# Antibody recognition of maltose O-acetyltransferase

A lysine on a strand near the end of the target chain marked this site on bacterial maltose O-acetyltransferase, placing a positive charge beside a stretch of nonpolar side chains. The binder was an antibody Fv. All structures and outcomes here were computed, and experiments might show different effects on binding.

Target sequence: MALGGITIEDNVQIGPNVTLLTANHDIKQMNILNTKPIHIKQGAWIGARAIILPGITIGEHAIVGAGSVVTKSVANFDVVAGNPAKVIKRNGESHG

Starting design: VH: QVQLQQWGAGLLKPSETLSLTCGVYGESLSDNGYSWVRQPPGKRLEWIGEILPDGRTYYHPSLKSRVTISLDMSKNQFSLNLTSVTAADTAVYFCARLNFAGDPGLDPWGQGTLVTVSS VL: DIQMTQSPSFVSASVGDRVTITCRASQGIDNNVAWYQQKPGKAPKLVIYADDNLHSGVPSRFSGSGSGTEFTLTISSLQPEDFATYYCQHHDQYSSFGQGTKLEIK

Predicted starting complex, target first:
Amino acid sequence: MALGGITIEDNVQIGPNVTLLTANHDIKQMNILNTKPIHIKQGAWIGARAIILPGITIGEHAIVGAGSVVTKSVANFDVVAGNPAKVIKRNGESHG
Amino acid sequence: QVQLQQWGAGLLKPSETLSLTCGVYGESLSDNGYSWVRQPPGKRLEWIGEILPDGRTYYHPSLKSRVTISLDMSKNQFSLNLTSVTAADTAVYFCARLNFAGDPGLDPWGQGTLVTVSS
Amino acid sequence: DIQMTQSPSFVSASVGDRVTITCRASQGIDNNVAWYQQKPGKAPKLVIYADDNLHSGVPSRFSGSGSGTEFTLTISSLQPEDFATYYCQHHDQYSSFGQGTKLEIK
């Protein structure tokens, strides 16, 4: 049961054993379940065994490297990898 | 484990096209990014560009008009074409994997190919 | 473009010495600096990734640090096999290498 909701748009590729987490417990009150949706946008690529935390948006055509733990939303066209995942390739011309 | 081996012609005349190929052994091209880096004799490493599994390419702005990097998924190879070469393009050219799944960075590298452009 | 400037360009040191090499970015950057070791006639080898993470198989005498505009590679006790040229690299939409630091035996 997807407590926080999961939205996956067209042409998303998701590798085996990917974990999408939509719920956390409140640290101060462990009997309270906090839910935050995950949104995986068009054309995103999620590598095998990656873990996506609650409330994360994976941008259009973003790439999440295999085994990554995604703790922050990923911008469109970015490539992230690692645990915690960090941007290893950015889209755009902002840094030329 | 993962190994890169590269080949291509090493001696060119000005205005010719440099063409190098890198074979990837021990993994599929679909999992990582792949880069070309060059090193003129006695000088620093210079990043040329790279290609991602989805076919996106990124090129150094100074080379963008002359460079093409391509994937051949059926042969598990990627390639570099650099048009209109001059003596300034003389360098050792390396292919390398931009690792997404392990320790991020360029690892492993090919053995290098010296390309000499006559003056 | 973000330019990476290494200092010093050259270090003469003895086995057992502690050496620090600095790489400075032309503007602030996120945690995506790598360090490479290159011996003559060979391809570079990855030493440090993401500023301060040791690549698997690299001896623990190597360490990385830094943030913003200044990043360092430290070798805590030089060994004979550590004499090489070292390059920093920033990786973003584009990539740039520092000019290199040649580390030679005194």

Numbering is sequential along each chain rather than by an antibody scheme. Binder residues are labelled heavy or light, and all others belong to the target.

At the start, that lysine, Lys89, formed a salt bridge with heavy Glu50, while Arg90 paired with light Asp30 and light Asp92. Heavy Phe100 lay against Ile63, Val79 and Ile88. Each trial was compared with its parent, the best design so far.

## 1. Heavy 58 and 100, light 92

Changing heavy Tyr58 to Arg, heavy Phe100 to Tyr and light Asp92 to Ala was strongly disfavored by the calculation. No reliable complex emerged. Adding positive charge beside Lys89, removing an acid from Arg90 and bringing a hydroxyl to a nonpolar patch could each have contributed.

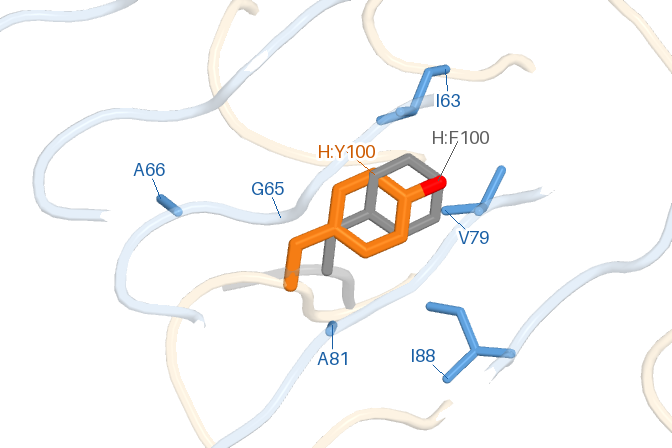
Heavy Phe100 (gray) to Tyr (orange), with target residues including Ile63, Val79 and Ile88 in blue. Each close-up shows one of several predicted models, with close polar atoms joined by dashes; the text counts only contacts that most of the models share.

## 2. Heavy 54 and 100, light 91

Heavy Asp54 to Gln, heavy Phe100 to Leu and light His91 to Gly were together favored, and became the parent. Where the aspartate had only grazed the target, the longer glutamine rested on Trp45 and Ile63 and hydrogen-bonded to the His61 backbone. The leucine kept Val79 and made a main-chain hydrogen bond with Ala66, as the glycine did with Arg90. These gains apparently outweighed losses such as the light Asp92 salt bridge, though no single change could be credited.

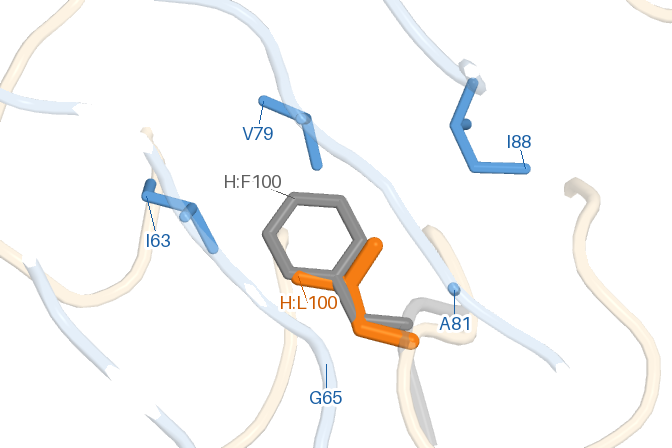
Heavy Phe100 to Leu, with target Ile63, Val79 and Ile88.

## 3. Light 95

Light Ser95 to Thr made little difference, and the parent stayed. Either hydroxyl could hydrogen-bond to Lys89, and the added methyl found no new partner.

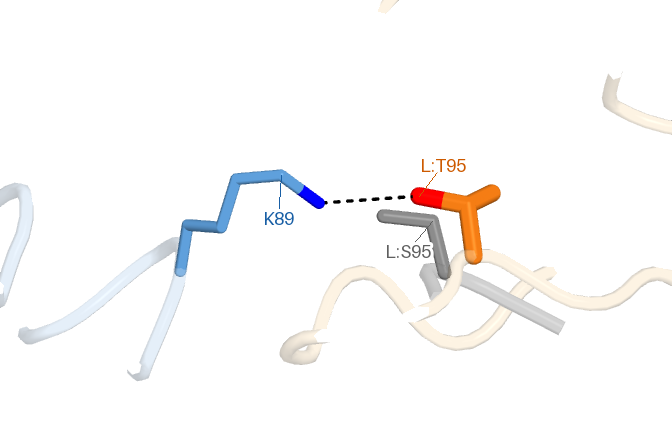
Light Ser95 to Thr, beside target Lys89.

## 4. Heavy 100, light 31 and 95

Combining heavy Leu100 to Gln, light Asn31 to Val and light Ser95 to His was heavily disfavored. The variant could not be placed with confidence. A polar amide may have suited Val79 poorly, or the histidine may have disturbed the serine's former partner, Lys89. The asparagine had held no steady contact.

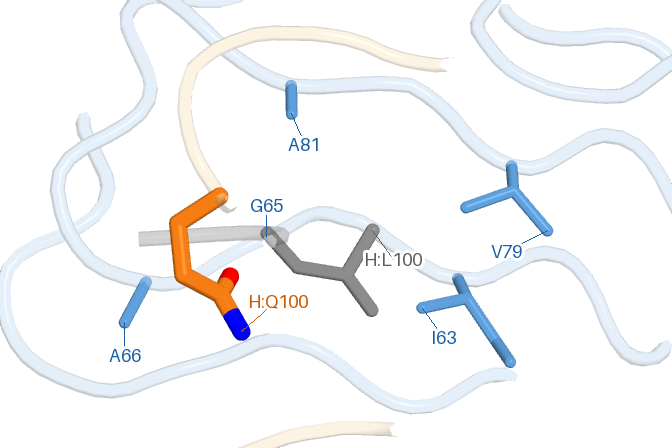
Heavy Leu100 to Gln, overlaid on the parent's pose near target Ile63, Ala66 and Val79.

## 5. Heavy 56

Heavy Arg56 to Glu was neither favored nor disfavored, and was not kept. The glutamate lost contact with Phe77 but still touched and hydrogen-bonded to His61, suggesting that positive charge mattered little here.

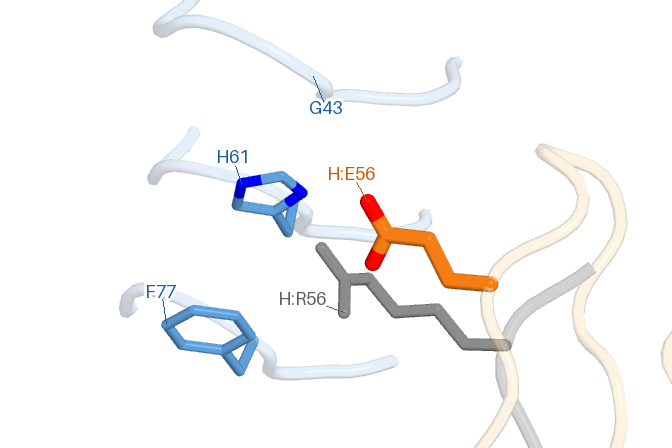
Heavy Arg56 to Glu, with target Gly43, His61 and Phe77.

## 6. Heavy 50

Heavy Glu50 to Lys was strongly disfavored by the calculation. The acid that had paired with Lys89 became a like charge, and no dependable pose was found. Repulsion in place of a salt bridge was the likely cause.

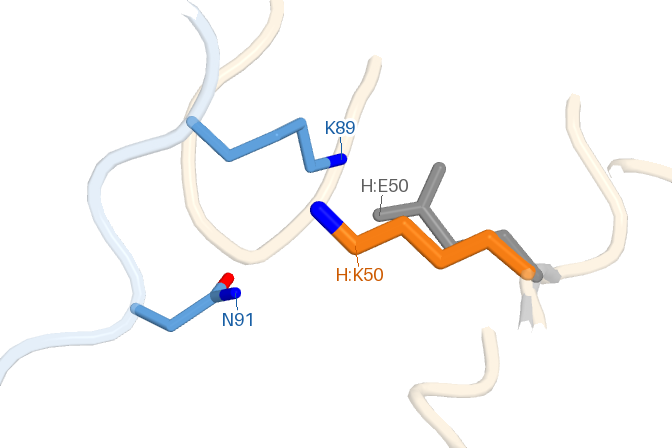
Heavy Glu50 to Lys, overlaid on the parent's pose near target Lys89 and Asn91.

## 7. Light 95

Light Ser95 to Gln came out level with the parent, which was retained. The longer amide kept the hydrogen bond to Lys89 and reached Asn91, while heavy Leu100 slipped off Val79. The extra polar contact brought no net predicted gain.

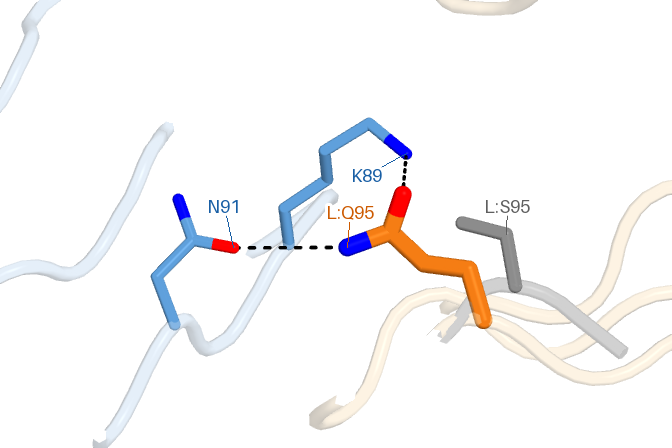
Light Ser95 to Gln, with target Lys89 and Asn91.

## 8. Heavy 57

Heavy Thr57 to Tyr was strongly favored and was carried forward. The threonine had made no lasting contact. The tyrosine lay along Glu93, Ser94 and His95, hydrogen-bonding to Glu93 and pairing with its backbone. The broad ring probably gave the target's terminal loop a surface to settle against.

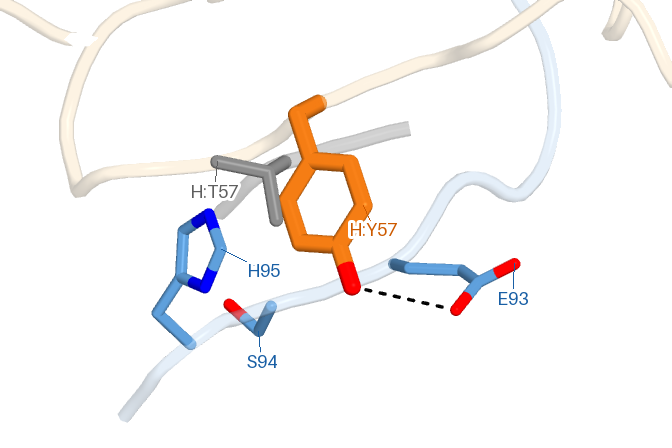
Heavy Thr57 to Tyr, with target Glu93, Ser94 and His95.

## 9. Heavy 58 and 104, light 92

Together, heavy Tyr58 to Phe, heavy Pro104 to Thr and light Asp92 to Tyr were sharply disfavored. The phenylalanine stayed on Lys89 but lacked the hydrogen bond to the Asn91 backbone. The threonine gave up most of the proline's packing against Ala81 and Ile88, and the new tyrosine touched Arg90 without the aspartate's backbone hydrogen bond to Lys89. The costs could not be separated.

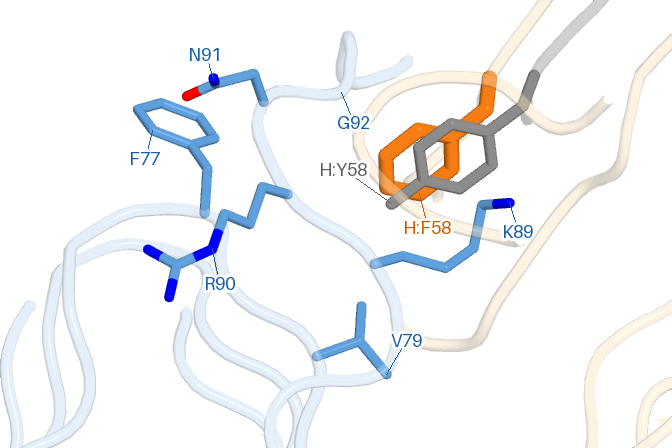
Heavy Tyr58 to Phe, with target Lys89, Arg90, Asn91 and Gly92.

## 10. Heavy 58 and 98, light 93

Heavy Tyr58 to Phe, heavy Leu98 to Phe and light Gln93 to Asp were strongly disfavored as a set. Heavy Phe58 again lacked the bond to Asn91, and heavy Phe98 met Ile88 instead of Lys89. The glutamine had hydrogen-bonded to Lys89 and Asn91, whereas the shorter aspartate held nothing steadily, a plausible source of the penalty.

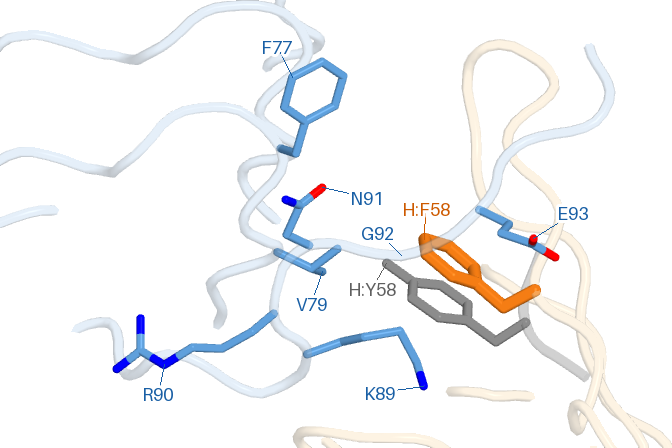
Heavy Tyr58 to Phe, with target Lys89, Asn91, Gly92 and Glu93.

## 11. Heavy 56, 58 and 98

Heavy Arg56 to Leu, heavy Tyr58 to Phe and heavy Leu98 to Phe were favored by the calculation, giving a new parent. The leucine exchanged the arginine's hydrogen bonds to the target backbone for wider packing, across Ile63, Phe77, Gly92 and Glu93. Heavy Phe58 reached Val79, and heavy Phe98 spanned Ile88 and Lys89. Nonpolar contact seemed to repay the lost bonds. Both phenylalanines had appeared in trial 10, so either the light-chain change caused that setback or their value depended on their neighbors.

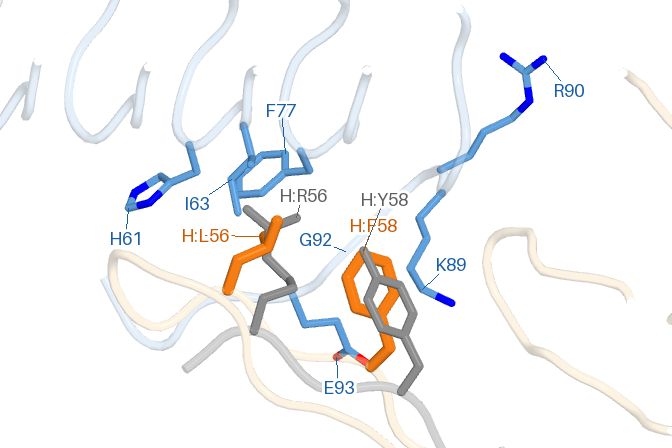
Heavy Arg56 to Leu and heavy Tyr58 to Phe, with target Ile63, Phe77, Lys89 and Gly92.

## 12. Light 92

Light Asp92 to Tyr, this time alone, was disfavored. The ring still leaned on Arg90, but the salt bridge to it and the backbone hydrogen bond to Lys89 disappeared. Packing alone appeared to be a poor substitute at this basic edge.

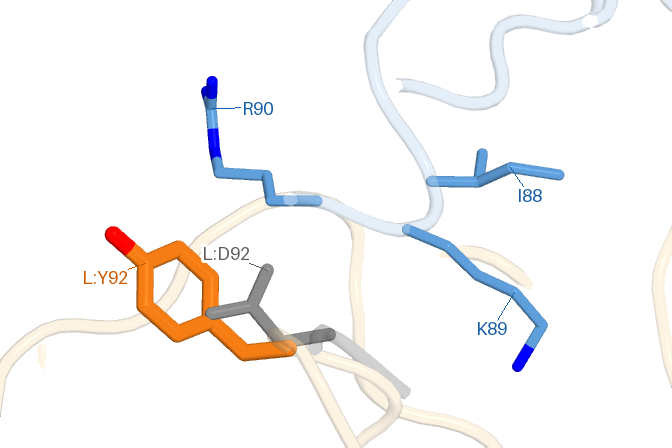
Light Asp92 to Tyr, with target Ile88, Lys89 and Arg90.

## 13. Heavy 54 and 100, light 91

With heavy Gln54 to Asn, heavy Leu100 to Phe and light Gly91 to Asn, the design was disfavored. The shorter amide at heavy 54 lost the backbones of Asn11 and Ala44, though it gained that of His61. The phenylalanine reached Gly65 and Val79 but gave up Trp45 and the main-chain bond to Ala66. Light Asn91 added contact with Lys89. Lost hydrogen bonds may have tipped the balance, but no change was isolated.

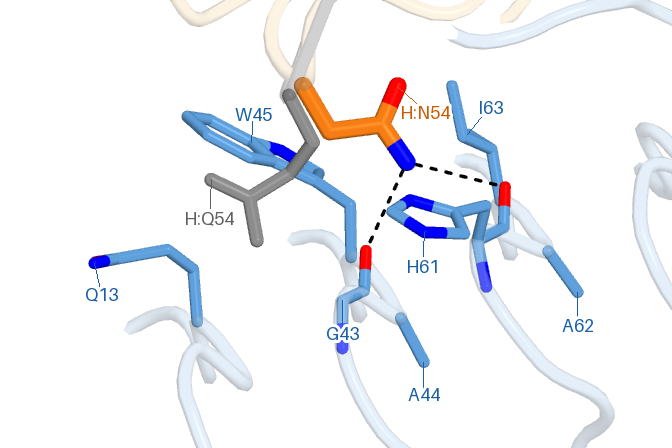
Heavy Gln54 to Asn, with target Gly43, Ala44, Trp45 and His61.

## 14. Heavy 103

Heavy Asp103 to Gln left the prediction essentially unchanged and was not adopted. Neither side chain engaged the target steadily, which probably explained the indifference.

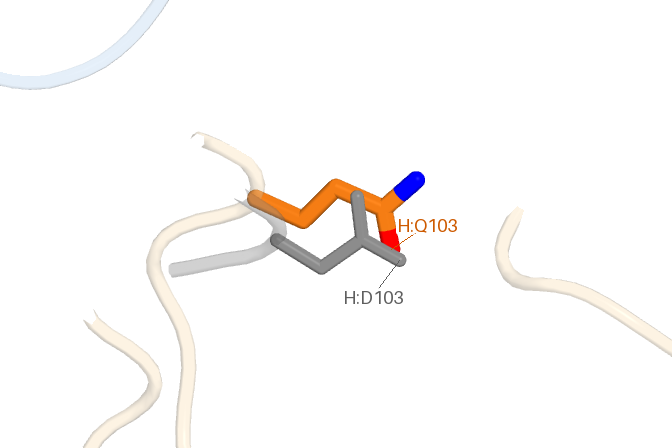
Heavy Asp103 to Gln, with no target residue near enough to draw.

## 15. Heavy 57

Heavy Tyr57 to Ala was strongly disfavored by the calculation. Its contacts with Glu93, Ser94 and His95 vanished, and the antibody shifted on the target. Like threonine before it, alanine seemed too small to support this loop.

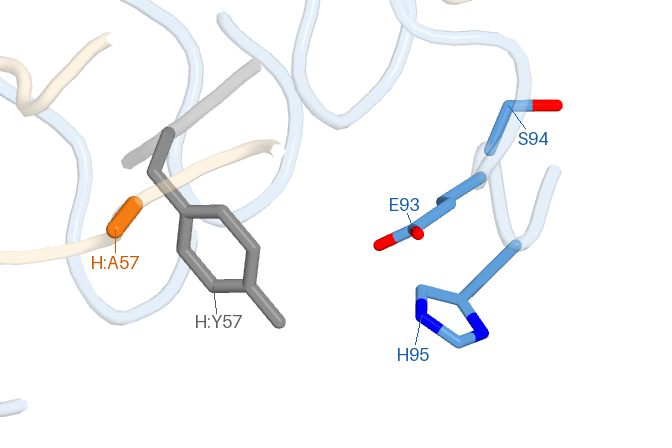
Heavy Tyr57 to Ala, with target Glu93, Ser94 and His95.

## The final design and the target's preferences

The best design came from trial 11 and carried the changes of trials 2, 8 and 11. It was strongly favored over the start, with a confidently predicted interface.

Final design: VH: QVQLQQWGAGLLKPSETLSLTCGVYGESLSDNGYSWVRQPPGKRLEWIGEILPQGLYFYHPSLKSRVTISLDMSKNQFSLNLTSVTAADTAVYFCARFNLAGDPGLDPWGQGTLVTVSS VL: DIQMTQSPSFVSASVGDRVTITCRASQGIDNNVAWYQQKPGKAPKLVIYADDNLHSGVPSRFSGSGSGTEFTLTISSLQPEDFATYYCQHGDQYSSFGQGTKLEIK

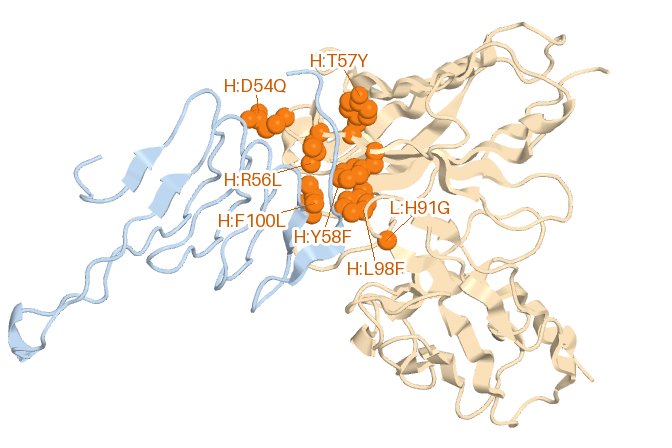
The final complex, with the target pale blue, the binder pale orange and side chains that differ from the start as orange spheres.

The predictions favored acids at heavy 50 and light 92, facing Lys89 and Arg90, and a tyrosine at heavy 57 along the terminal loop. Single changes supported each of these preferences. Grouped changes also pointed to a long amide at heavy 54 to reach the target backbone, leucines at heavy 56 and 100 around Ile63, phenylalanines at heavy 58 and 98 against Lys89, and glycine and glutamine at light 91 and 93, respectively. Light 95 and heavy 103 tolerated the polar single replacements tried. The predictions argued most clearly against a positive charge at heavy 50, a small side chain at heavy 57, and trading the acid at light 92 for an aromatic ring.